# Designing a minibinder against Csm2

The target is the type III-A CRISPR-associated protein Csm2 from Catenibacterium mitsuokai.

Target sequence: MKSDMEYAEEVIKSLITFGGKWGNVKGLLTVSQIRNILAMSADIYNSVLESSTENLSEDLLDRISYLTVRLYYEAGRNQLVKKFIEKAKLIEKLKNAKTKKDYVDYYHYMEALVAFHRYYGGKDQ

Starting binder: SAEEEFERAAERLRAEAREAPDDEAGERLWRELERILKRFARLGISARALIVLILGFFRERERRR

Folding the sequences together gives this model.
Amino acid sequence: MKSDMEYAEEVIKSLITFGGKWGNVKGLLTVSQIRNILAMSADIYNSVLESSTENLSEDLLDRISYLTVRLYYEAGRNQLVKKFIEKAKLIEKLKNAKTKKDYVDYYHYMEALVAFHRYYGGKDQ
Amino acid sequence: SAEEEFERAAERLRAEAREAPDDEAGERLWRELERILKRFARLGISARALIVLILGFFRERERRR
């Protein structure tokens, strides 16, 4: 099985490959869009780091559930965001996050996606 | 109850989505949807119910496209 780092790179590259030379413009969501998703994820991450237990509290699980609501909303607004969320399997990963380790792993995966997005030329609008 | 208020708001929003005459009206409904999601999440409406609303809203928009 591929590591999350390897998979994150594959996700970004697969979106660009669809667009060819034009794909840097057409295949990727914007820097602002991907950073917004990271920011929403980071808000919960800070609280997860403070958790004293390995199993996430009901409050944290509820906040993660609402993050999935926000992802559905953003995917509905923009087709490129939708394709990114689906290809990266963000909602699946969040639904499966039950422990501190699960969410920390999700967050670092999201950071990897942002890093590869920048590396492969995701542009500001 | 919060559940009853949510269902009324959801039905109204779906009807408005079906009737929206242009993209500017659609943008106003986007903001209304976000407001409803935030409000009813705070009132304890489940994430599942909120997601159903989102998916229904966007199905109505897709039908008009």

All structures and effects described here are computed, and none has been confirmed by experiment.

## Binder helix 2 and target R70

The starting binder is the first reference, and the first variant combines E34D, A41S and R59E. On binder helix 2, E34 forms a salt bridge with target R70 and rests against target Y73, while A41 contacts target Y66. R59, on helix 3, has no lasting target contact.

When these replacements enter the binder, predicted affinity falls sharply. No reliable bound structure emerges, and the loss cannot be assigned to any one change.

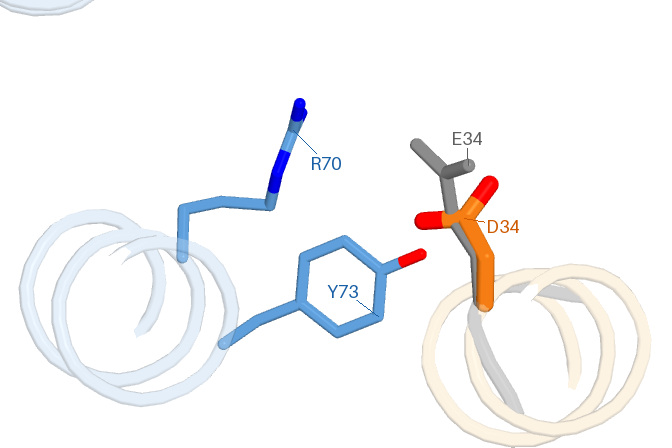
E34D near target R70 and Y73, overlaid on the reference pose, with the old side chain gray, the new one orange and target residues blue. Dashes in these pictures mark polar contacts in a single prediction; the description keeps to bonds found in a majority of the models.

The next variant joins E34D and A41S with A47S, replacing a helix 3 alanine that lies against target S65. With these introduced, modelled affinity drops steeply, and the binder's position is uncertain. Both serines add hydroxyl groups at packing sites, which can be costly without hydrogen-bond partners, but neither is tested alone.

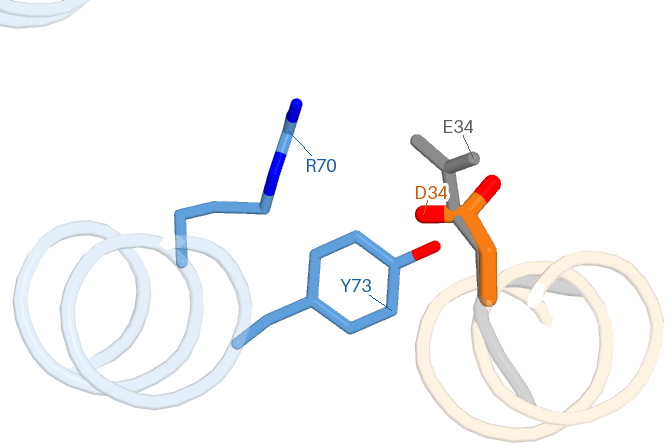
E34D beside target R70 and Y73, superimposed on the reference pose.

Another variant combines E34D with G26V and F58R. G26, on helix 2, makes no persistent target contact, whereas F58, on helix 3, covers target G76. The combination seems to diminish predicted affinity greatly, leaving no dependable pose. Although E34D is common to all the variants so far, its changing companions prevent a verdict on aspartate itself.

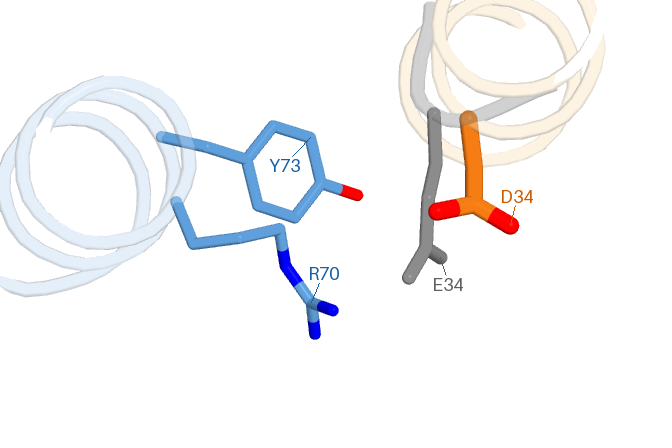
E34D with target R70 and Y73, the variant laid over the reference.

E34V alone changes the residue that pairs with target R70 and touches Y73. The model suggests that this binder may well bind far less avidly, and it finds no convincing complex. Valine cannot form a salt bridge, and its branched side chain suits a helix less well. Either could contribute.

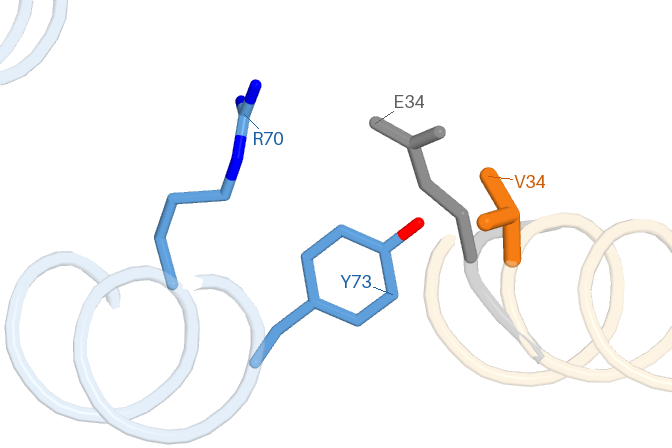
E34V shown with target R70 and Y73.

## The surface around target V69 and Y73

L50E replaces a helix 3 leucine that sits against target Y66 and V69. This binder is a much weaker predicted hit than the reference and has no well-defined placement. A carboxylate is costly to remove from water, and this largely nonpolar patch probably offers little in return.

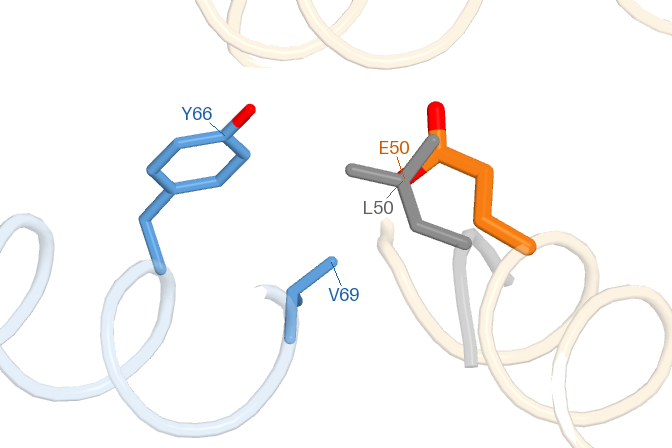
L50E at target Y66 and V69, overlaid on the reference pose.

E34Q substitutes an amide for the acid facing target R70 and Y73. When it enters the binder, predicted affinity falls, though less than with valine. Q34 still leans on Y73, but the salt bridge is gone. Because glutamine is nearly the same shape as glutamate, the comparison suggests that the negative charge itself matters.

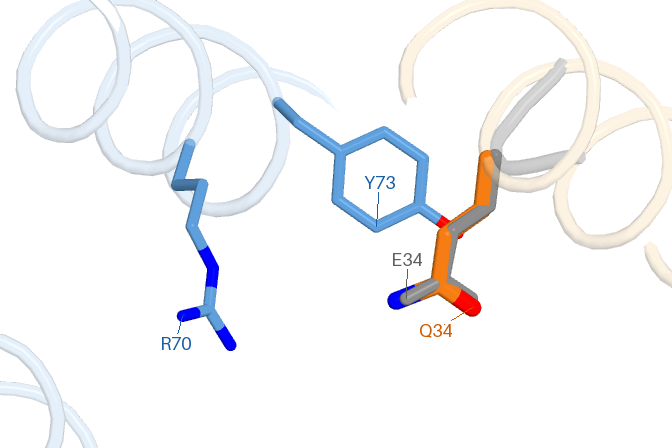
E34Q next to target R70 and Y73.

The following variant carries L33F, A41L and L50R. In the reference, L33 on helix 2 contacts target Y73, A41 contacts Y66, and L50 contacts Y66 and V69. With these introduced, computed affinity falls far, and no trustworthy pose remains. The larger side chains may crowd the interface, and arginine again puts a charge at position 50, but the effects cannot be separated.

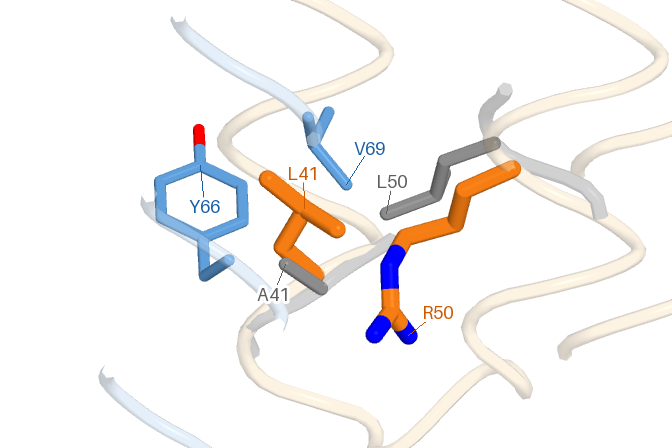
L50R and A41L near target Y66 and V69, superimposed on the reference pose.

I51A shortens a helix 3 side chain that meets target V69 and Y72. It seems to diminish predicted affinity severely, and the model no longer docks the binder with confidence. Alanine favors helices, so the likelier cause is the loss of hydrophobic bulk against those target residues.

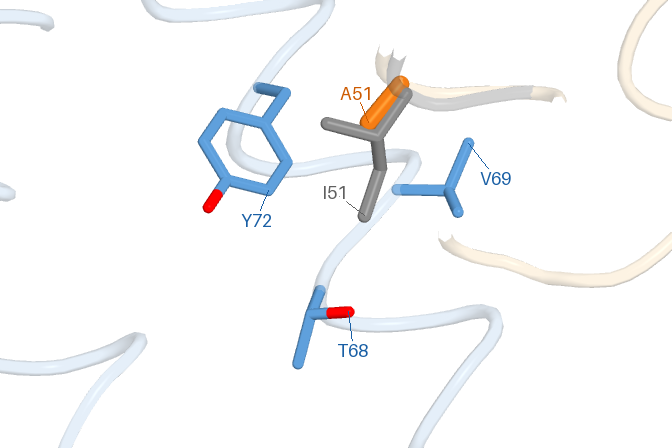
I51A beside target T68, V69 and Y72.

## Target G76, R70 and Y66

F58Q changes the helix 3 phenylalanine that lies over target G76. By prediction, the binder may well bind more avidly, and this variant becomes the reference. Q58 only grazes G76, so the contacts do not explain the gain. One possibility is that a flexible, polar side chain suits this edge of the interface better than a bulky ring.

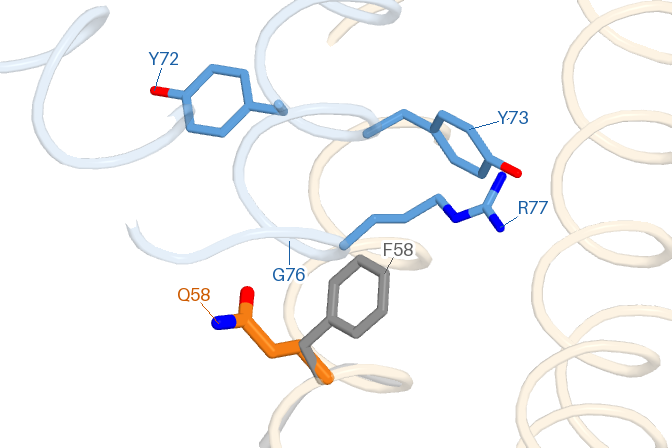
F58Q with target Y72, Y73, G76 and R77.

The next variant adds A2V, E34D and A41S to this reference. A2, on helix 1, has no regular target contact, while E34 still engages target R70 and Y73, and A41 touches Y66. This binder is a stronger predicted hit and becomes the reference, so all three replacements are carried forward with Q58.

D34 keeps the salt bridge to target R70 and the contact with Y73, S41 stays against Y66, and V2 makes no stable target contact. These essentially unchanged contacts do not reveal the source of the gain. E34D and A41S also appeared together in variants that fared badly, so their surroundings evidently matter. Those variants still had F58, lacked V2, and carried R59E or A47S.

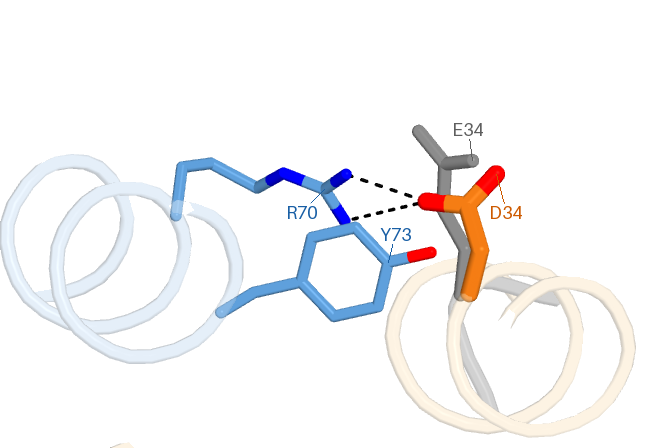
E34D facing target R70 and Y73.

## The packing faces of binder helices 2 and 3

L33V, A47Y and L50D alter the residues that contact target Y73, S65, and the Y66 and V69 patch, respectively. When they enter the binder, predicted affinity falls steeply, and the complex is poorly defined. Aspartate at position 50 may carry the same penalty as glutamate. Tyrosine may also be too large for position 47, and valine too short for position 33.

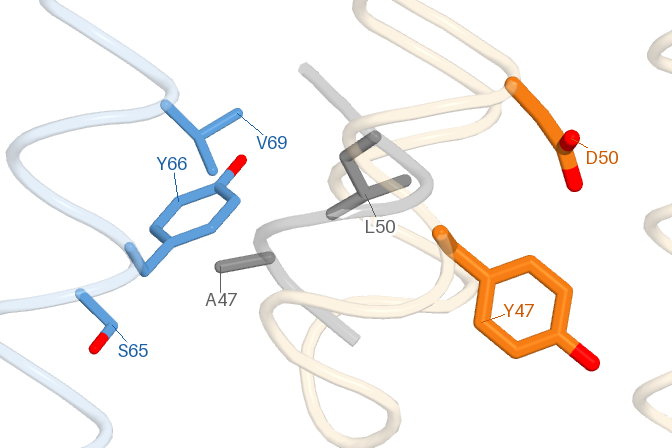
A47Y and L50D near target S65, Y66 and V69, overlaid on the reference pose.

L33K, A47M and Q58M change the leucine against target Y73, the alanine against S65 and the glutamine that brushes G76. With these introduced, expected affinity drops greatly, with no secure binding arrangement. Lysine brings charge to a packing position, and methionine needs more room than alanine. Both are plausible causes, though neither is isolated.

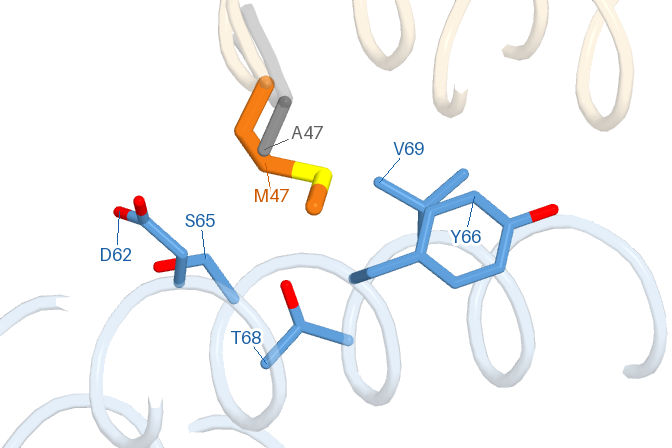
A47M among target D62, S65, Y66, T68 and V69, laid over the reference pose.

Another variant combines W30D, L37T and I54K. On helix 2, W30 makes a hydrogen bond involving backbone with target Y73 and lies across Y73, G76 and R77, while L37 contacts V69 and Y73. On helix 3, I54 meets target V69, Y72 and Y73.

Together the replacements seem to diminish predicted affinity drastically, and no credible pose is found. Each exchanges a hydrophobic side chain for a polar or charged one, probably dismantling the packing around target Y73.

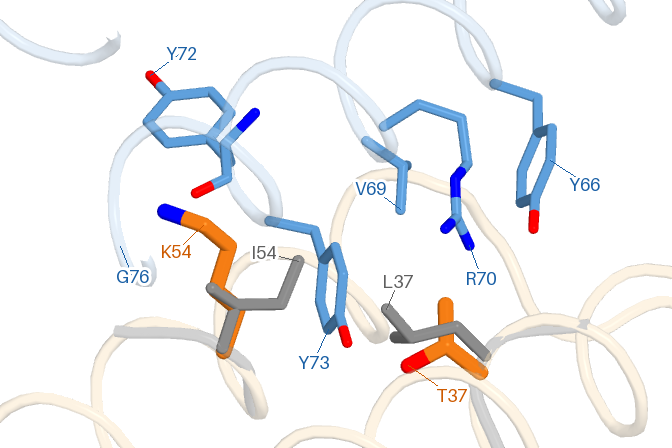
I54K and L37T with target Y66, V69, R70, Y72, Y73 and G76, superimposed on the reference pose.

## Target R77, V69 and R70

E27W replaces the helix 2 glutamate that forms a salt bridge with target R77. In the model, the binder may well bind far less avidly, and its placement becomes unreliable. Tryptophan can stack against arginine, but here it apparently cannot make up for the lost charge pair, and its bulk may add to the cost.

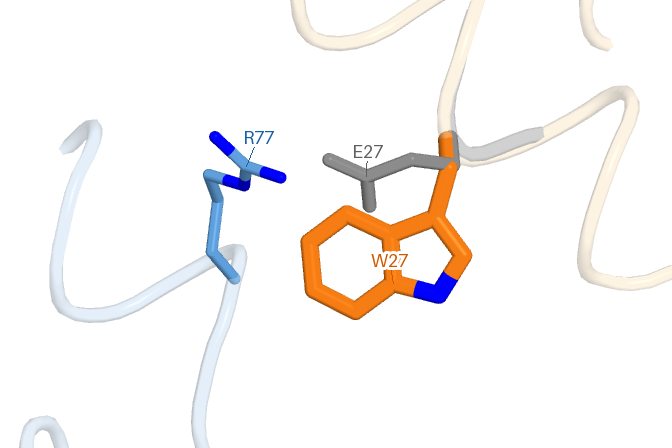
E27W near target R77, overlaid on the reference pose.

S41D, L50F and I51R change the serine against target Y66, the leucine against Y66 and V69, and the isoleucine against V69 and Y72. This binder is a far weaker predicted hit than the reference and lacks a settled pose. Charges at packing sites may be responsible, or phenylalanine may fit poorly despite being hydrophobic. The combination cannot distinguish these explanations.

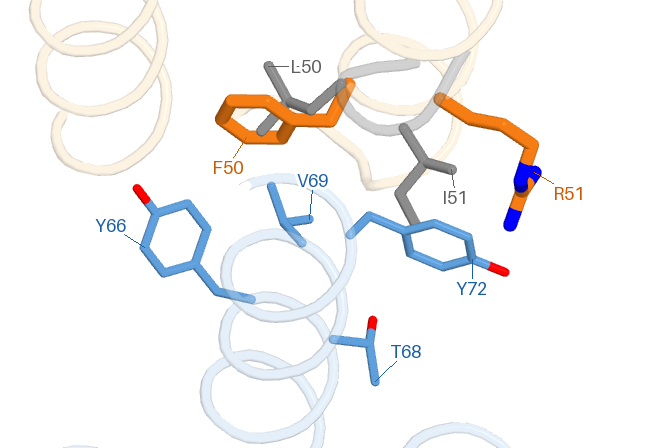
L50F and I51R beside target Y66, T68, V69 and Y72, laid over the reference pose.

D34V replaces the aspartate that pairs with target R70 and rests on Y73. When it enters the binder, predicted affinity falls sharply, and no convincing complex forms. The result echoes E34V and supports the inference that this position needs an acid in either background.

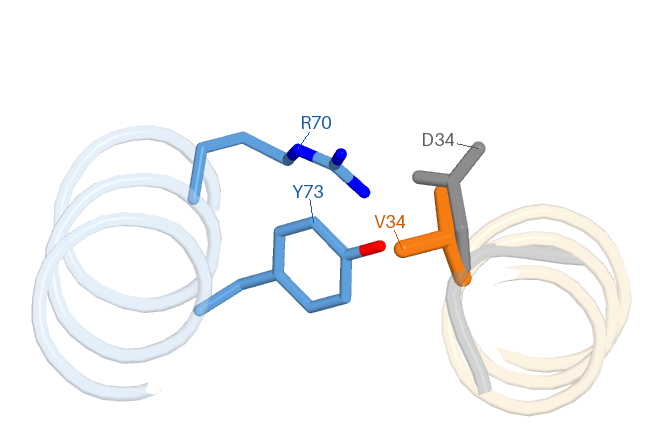
D34V at target R70 and Y73, superimposed on the reference pose.

## The resulting complex

The best design carries A2V, E34D, A41S and F58Q. It has a confidently modelled interface and is predicted to bind far better than the starting binder.

Final binder: SVEEEFERAAERLRAEAREAPDDEAGERLWRELDRILKRFSRLGISARALIVLILGFQRERERRR

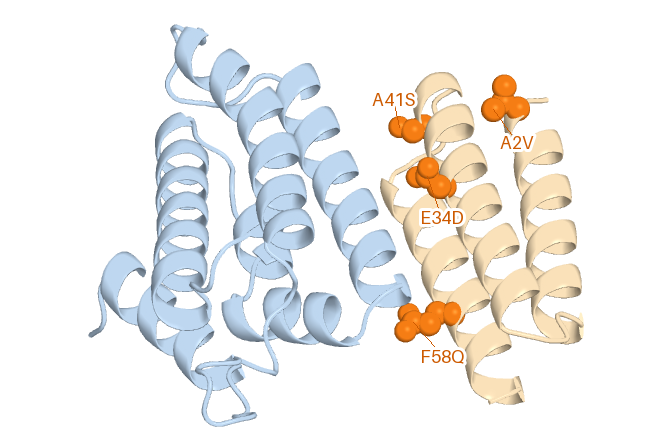
The whole final complex, with the target pale blue, the binder pale orange and side chains that differ from the start as orange spheres.

## What Csm2 wants from a binder

The predictions favor a hydrophobic face on binder helices 2 and 3 that covers target Y66, V69, Y72 and Y73. Single replacements support a nonpolar residue at position 50 and more bulk than alanine at 51. W30, L33, L37 and I54 also belong to this face, although they are changed only in combinations. L55, against target Y72, is never varied.

The predictions also favor acids opposite the target's arginines: glutamate at position 27 for R77, and aspartate or glutamate at 34 for R70. Binder K38 lies near the like-charged R70 in the final model, but the effect of replacing it is untested.

At the margins, the best design keeps small residues at 41 and 47, facing target Y66 and S65, and glutamine is favored over phenylalanine at 58. The changes to avoid, on this computed evidence, are removing either salt bridge, placing charge within the hydrophobic face and shrinking I51 to alanine.